# Building a minibinder against the acidic helices and exposed strand of TsaE

The difficulty with this site is that it asks for two kinds of chemistry at once. One part is a strand edge with open backbone positions and greasy neighbours; the other is a set of helices rich in acids, with a few hydrophobic side chains among them. A binder has to pair with the first and answer the charge of the second.

The target is the tRNA threonylcarbamoyladenosine biosynthesis protein TsaE from an Acidimicrobiaceae bacterium, possibly a single domain of it. The structures here, and the verdicts on binding drawn from them, were computed, not measured.

Target sequence: MKKFELRSGSIEQTQAIGEKLALAVIPGDVIDLRGPLGAGKTAFTQGFARGLGVKGSVTSPTFLMVKSYSGRLDLLHCDLYRTSSSVEVEMLGIDEELDAGAVAVVEWGERAEGELDAVVVVDFSVPKQDPGSRVLEFTLRNGSQDRFESMWSHLEVQ

Starting minibinder sequence: PVTAAEVLDYARRHGDVIIRATRDQAAALVRAVFAEHRRRARDEGDRRPLGLRVEEVDPDEPLPPDAIVVPGGNLNTFAYVVQ

In silico complex, binder last:
């Protein structure tokens, strides 16, 4: 598996990283965001939505499971933290939306294993020695070398 | 029975929605709701966001006569589809 790491010193930098990744996604992509509460998953998603040209506020679904937004590609923002079972994930029909050309950003996507195959997993962590910063580790799961290079080229742009 | 158009019209008036139904009923309704949502965006330019939660009802419990659609964060009780 191919991996790379980025560091963020602010909410704005985390949003910018999400925005850049959104430029590289294609219809049907699933981005799985993992990590503790407050580590920046929602900030990343806000930037990602902005990169797709989504207008208006993007907020965490909270107790909702999915919010759908219109952009360059339709965006499903899923928060599976409160999921009772994998059946509830299946009942959402996210697979059909992906087949229709949407992309999904899934918080706590490990709860959807067997239902959704992420092209990239983003693991968020907070360094103990620098609690104001975030480390984002990107792992390509189902991408080709071309997909890796495309995503990396967008993320390294200053 | 509650249709996808009625769910979307309700969501446009009241905000995000929760659908409570059995597995098969919820899956069918939710897919129809997303399909109608895509159709409205494509054909009518209605690009407003849609928020959903689905809650499985225990199939061994008595089922309500209608589907229940509940506002996400605002209180009202709704019916949900029963087959």
């Amino acid at each position: 598996m191919k991996k790379f790491e980025l560091r963020s010193g602010s909410i704005e930098q985390t949003q910018a990283i999400g925005e850049k990744l959104a430029l590289a996604v294609i219809p049907g992509d699933v981005i799985d965001l993992r990590g503790p509460l407050g580590a920046g998953k929602t900030a990343f998603t806000q930037g990602f939505a902005r990169g797709l040209g989504v207008k208006g506020s993007v907020t965490s679904p909270t107790f909702l499971m999915v919010k759908s937004y219109s952009g360059r590609l339709d965006l499903l923002h899923c928060d599976l933290y409160r999921t009772s079972s994998s059946v509830e994930v299946e009942m959402l029909g996210i697979d059909e939306e992906l087949d229709a050309g949407a992309v999904a950003v899934v918080e706590w996507g490990e709860r959807a294993e067997g239902e959704l195959d992420a092209v990239v997993v983003v693991d968020f962590s907070v360094p103990k020695q620098d609690p104001g910063s975030r480390v984002l580790e990107f792992t390509l799961r189902n991408g080709s070398q071309d997909r890796f290079e495309s995503m990396w080229s967008h993320l390294e742009v200053q | 029975p509650v249709t996808a158009a009625e769910v979307l019209d309700y969501a446009r008036r009241h905000g995000d929605v929760i659908i409570r139904a059995t597995r098969d009923q919820a899956a069918a309704l939710v897919r129809a709701v997303f399909a109608e949502h895509r159709r409205r965006a494509r054909d009518e330019g209605d690009r407003r966001p849609l928020g959903l939660r689905v809650e499985e009802v225990d199939p061994d419990e008595p089922l309500p006569p209608d589907a229940i659609v509940v506002p996400g964060g605002n209180l009202n009780t709704f019916a949900y589809v029963v087959q």

In the starting model, binder strand residues L50 and L52 paired through their backbones with target residues M65, V66 and S68. Binder helix residues R31 and R38 formed salt bridges with target acids D95, E96 and E97, while V30 and V54 covered target L92. Each mutant below was one change to the best design so far.

## P to A at position 49

With P to A at position 49 installed, in the loop just before the binder's pairing strand, the mutant was predicted to be an equivalent binder to the starting design, which stayed the best so far. P49 rested against target Y69, and A49 still did. A small nonpolar side chain probably suffices for that contact.

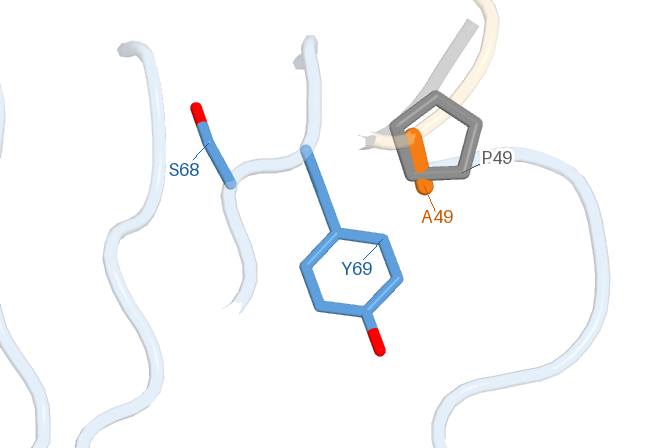
Close-up of P49A beside target residues S68 and Y69, with the old side chain in gray, the new one in orange and the target in blue. The close-ups each come from a single predicted structure, whose polar contacts are dashed; the description keeps to bonds found in a majority of the models.

## L to E at position 50

L to E at position 50, compared with the best design so far, was predicted to reduce affinity for the target by a wide margin, so it was dropped. L50 sits on the binder strand whose backbone pairs with target S68. The mutant's pose was too uncertain to read contacts from. Putting a charge in place of a hydrophobic side chain may have unsettled this strand.

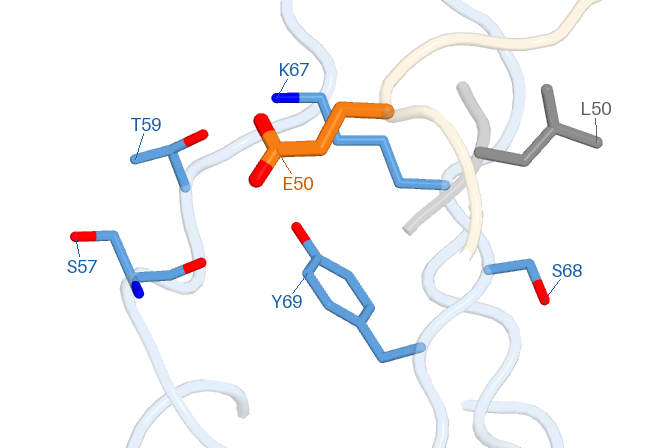
Close-up of L50E, laid onto the earlier design's pose, near target residues S57, T59, K67, S68 and Y69.

## H to S at position 37

The model estimated that H to S at position 37 left binding about where it was, and the best design so far stayed in place. H37, on the binder's long helix, only grazed target S68, and S37 had no lasting contact at all. The likely reading is that the histidine contributed little.

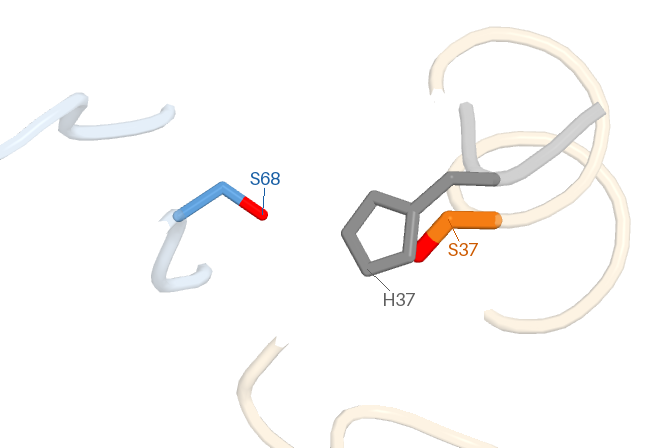
Close-up of H37S near target residue S68.

## P to R at position 49

Introduce R instead of P at position 49 and what you got was a predicted decline in binding, so the proline was kept. R49 still lay against target Y69, but it also brought a positive charge close to target K67. That repulsion is a plausible cause, and it fits the alanine result at the same position, where no charge was added.

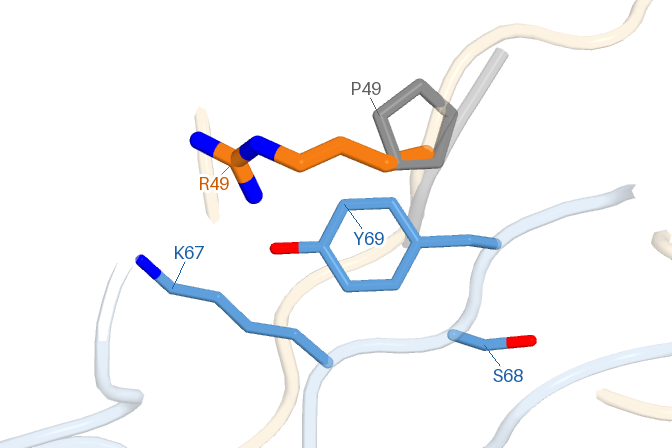
Close-up of P49R near target residues K67, S68 and Y69.

## A to R at position 35

The effect of A to R at position 35 on target engagement was a predicted improvement over the best design so far, and the change was carried forward. A35, on the binder's long helix, had only a marginal contact with target E97. R35 packed against target E96 and formed a salt bridge with it. A positive charge facing an acidic helix is the natural explanation.

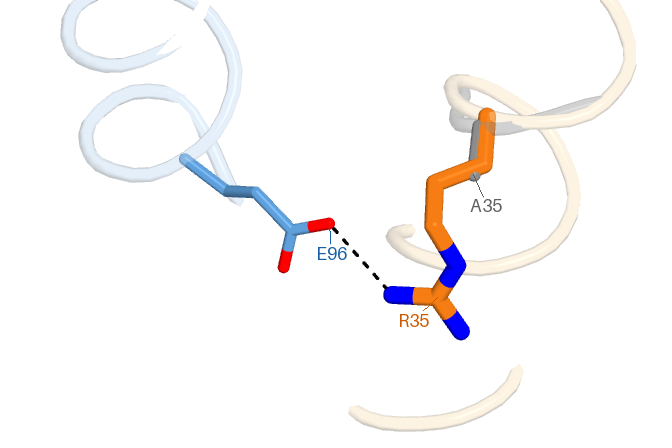
Close-up of A35R beside target residue E96.

## V to T at position 82

Mutant: V to T at position 82, made on the design carrying R35. Predicted classification: affinity-neutral, so V82 stayed. This residue lies on the binder's last strand, near its C-terminus. V82 brushed target F63, and T82 had no steady contact. The two side chains are similar in size, and so slight a contact probably had little to lose.

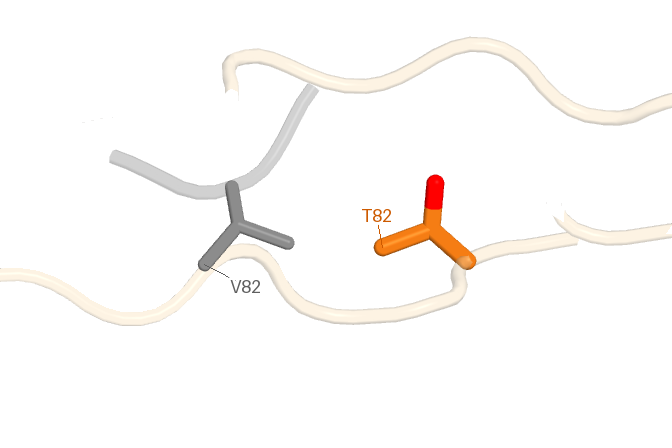
Close-up of V82T, with the old binder laid onto the new pose and no target residue close enough to be drawn.

## E to N at position 55

With E to N at position 55 installed, the mutant was predicted to be a better binder than the best design so far, and it took that place. E55, on the binder's pairing strand, had touched target M91 only lightly; N55 made similarly light contacts with M65 and E88. Nearby, the backbone of binder E56 gained a hydrogen bond to target E88 and binder T77 packed against M91, while binder D16 lost its contact with L64. Removing a negative charge near acidic E88 may have helped.

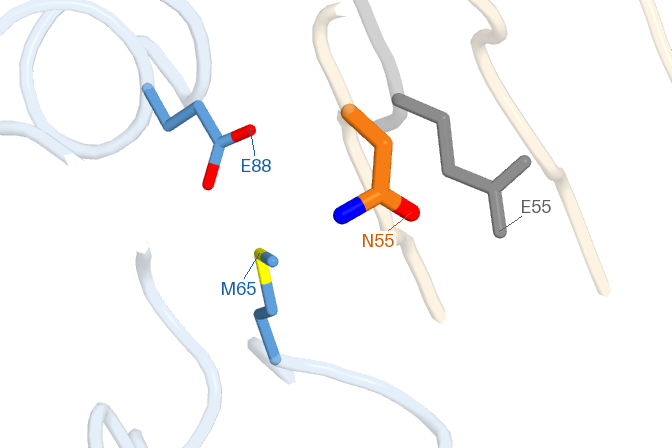
Close-up of E55N near target residues M65 and E88.

## H to Y at position 37

H to Y at position 37, compared with the best design so far, was predicted to reduce affinity for the target severely, and it was rejected. On paper Y37 gained contacts: it packed on target S68, and its side chain hydrogen-bonded to the S68 backbone and to S70. However, binder R31 lost its hydrogen bond to the backbone of target E90. The bulkier side chain may have disturbed the helix's fit, whereas the smaller serine had been tolerated.

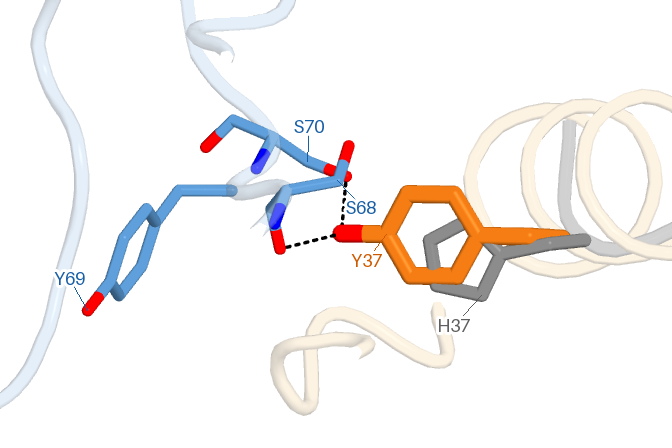
Close-up of H37Y near target residues S68, Y69 and S70.

## R to Y at position 38

The model estimated that R to Y at position 38 greatly diminished binding, so R38 remained. On the binder's long helix, R38 had formed a salt bridge with target E97 and packed on E97 and A100. Y38 hydrogen-bonded to S68 and packed on D74 and E97, but tyrosine carries no positive charge to pair with the glutamate. Losing that charge pairing is the probable cost.

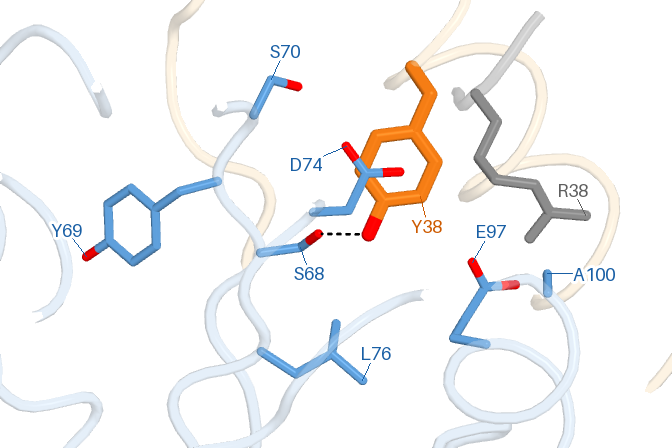
Close-up of R38Y near target residues S68, Y69, S70, D74, L76, E97 and A100.

## L to D at position 52

Introduce D for L at position 52 and what you got was a steep predicted decline in binding, leaving the best design so far unchanged. L52 is on the pairing strand, where its backbone bonds with target M65 and V66. No dependable pose came back for D52. As with the glutamate at position 50, an acid replacing leucine probably suits this strand poorly.

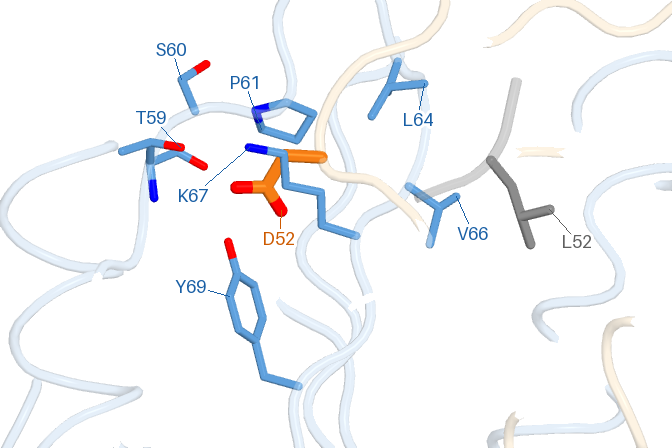
Close-up of L52D, laid onto the earlier design's pose, near target residues T59, S60, P61, L64, V66, K67 and Y69.

## F to D at position 34

The effect of F to D at position 34 on target engagement was a large predicted loss relative to the best design so far, and F34 was retained. From the binder's long helix, F34 packed on target L76 and E97. D34 gave no pose firm enough to interpret. A small acid cannot replace the aromatic surface, and it would add negative charge near E97.

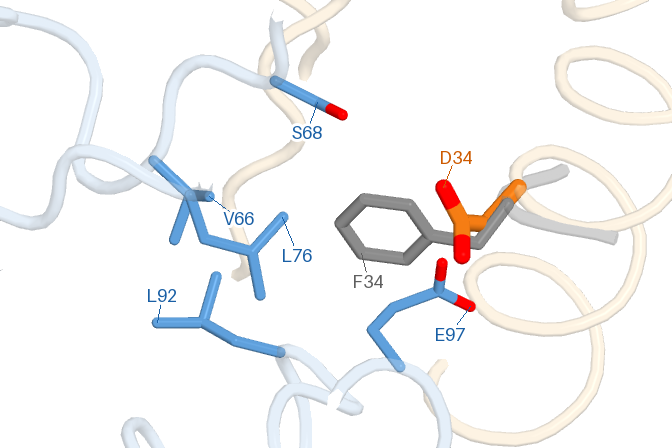
Close-up of F34D, laid onto the earlier design's pose, near target residues V66, S68, L76, L92 and E97.

## R to V at position 53

Mutant: R to V at position 53, on the binder's pairing strand. Predicted classification: affinity-reducing, so R53 stayed. Its side chain had hydrogen-bonded to the backbone of target F63 and packed on F63, L64 and M65, despite lying near the like-charged R82. V53 kept only L64 and M65. Binder E56 and T77 also lost their contacts with E88 and M91, though F34 gained packing on V66. Valine's shorter, nonpolar side chain cannot make the lost hydrogen bond, a likely part of the cost.

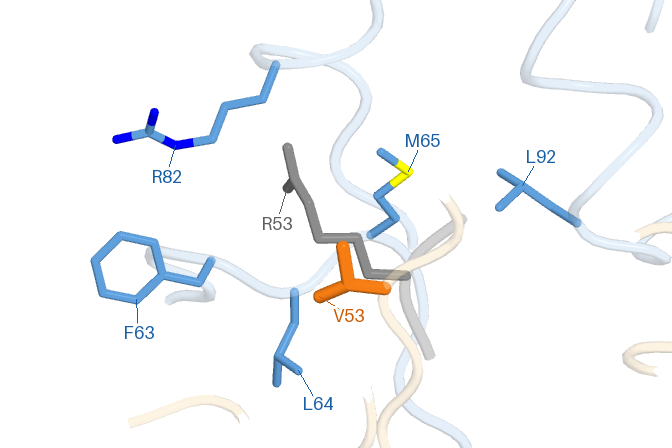
Close-up of R53V near target residues F63, L64, M65, R82 and L92.

## D to E at position 16

With D to E at position 16 installed, the mutant was predicted to be a superior binder, and it became the best design so far. Position 16, on the binder's first strand, had no steady target contact before or after. Elsewhere, binder V54 gained packing on target E88 and R31 lost packing on E96. The change keeps the charge and adds a little length; the contacts don't explain the gain.

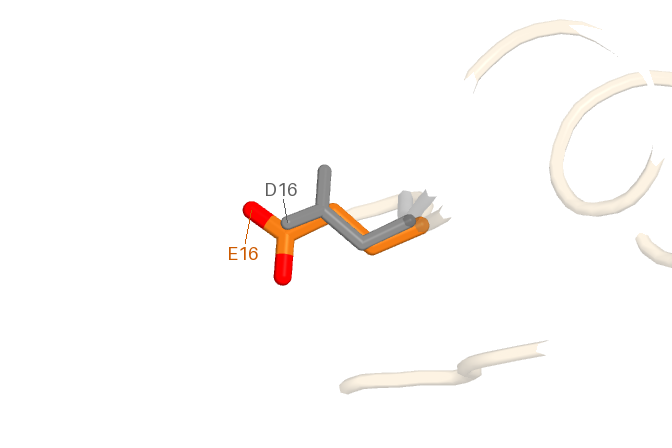
Close-up of D16E, with no target residue close enough to be drawn.

## F to R at position 34

F to R at position 34, compared with the best design so far, was predicted to reduce affinity for the target drastically, so F34 stayed. R34 packed on E97, and its side chain hydrogen-bonded to S68 and to the backbone of L92, but packing on L76 was gone. Binder V30 lost L92, and R31 lost G93 and the backbone of E90. Binder F78 and Y80 picked up packing on M91, and F78 on V87 too. Since the aspartate also fared badly here, the lost aromatic packing is the simplest shared explanation.

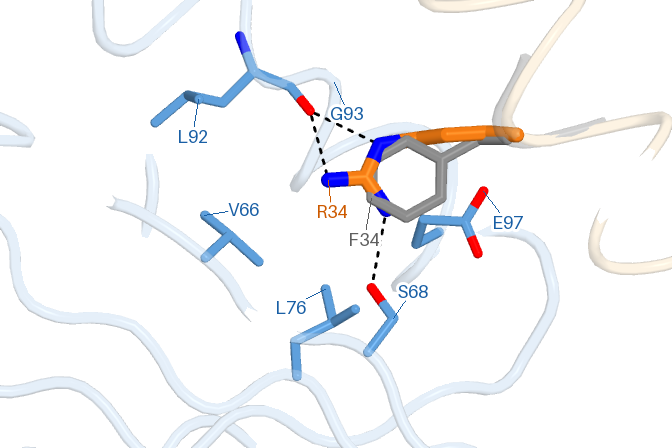
Close-up of F34R near target residues V66, S68, L76, L92, G93 and E97.

## R to Y at position 47

The model estimated that R to Y at position 47 diminished binding, and R47 was kept. This residue is in the loop before the pairing strand. Both R47 and Y47 packed on target S70, so the listed contacts don't account for the drop.

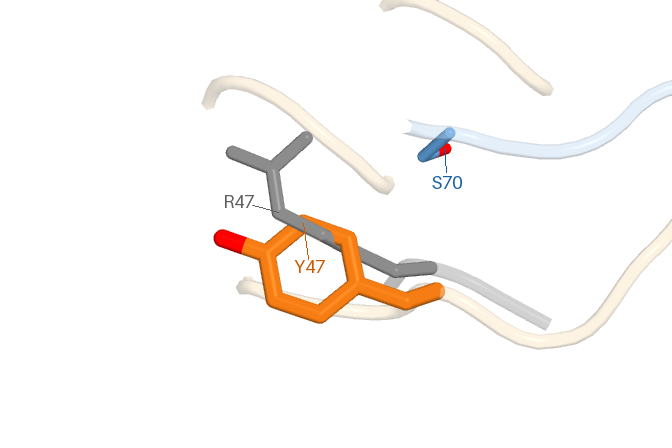
Close-up of R47Y beside target residue S70.

## The final design

The best design overall carries A35R, E55N and D16E, and was predicted to bind far better than the start.

Final minibinder sequence: PVTAAEVLDYARRHGEVIIRATRDQAAALVRAVFREHRRRARDEGDRRPLGLRVNEVDPDEPLPPDAIVVPGGNLNTFAYVVQ

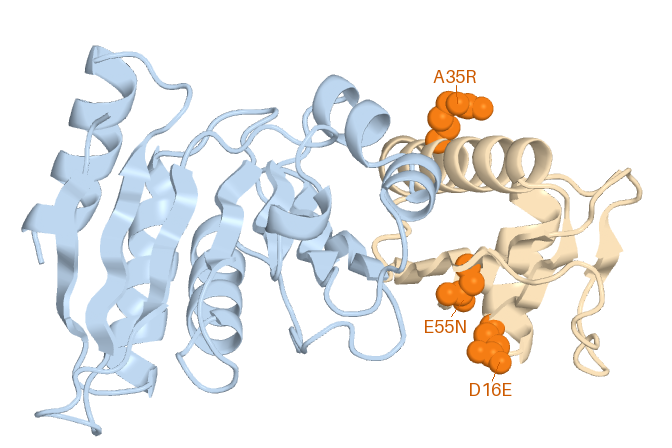
The whole final complex, with the target in pale blue, the binder in pale orange and the side chains that differ from the start as orange spheres.

## What this target wants from a binder

The predictions favor a positively charged helix face against the target's acids. Arginine at 35 helped by reaching E96, and arginine at 38 outperformed tyrosine beside E97. Charge alone is not enough, though: position 34 wants an aromatic side chain against L76 and E97, and both aspartate and arginine failed there.

On the pairing strand, the predictions favor leucine at 50 and 52 and warn against acids at either. Arginine at 53 beat valine, probably through its reach to F63. Asparagine was better than glutamate at 55, perhaps because it eases repulsion near E88.

Around the edges, position 49 accepts proline or alanine, but arginine near K67 is best avoided. Position 37 tolerates histidine or serine and not tyrosine, and position 82 takes valine or threonine. Arginine at 47 and glutamate at 16 are favored too, for reasons the contacts leave open.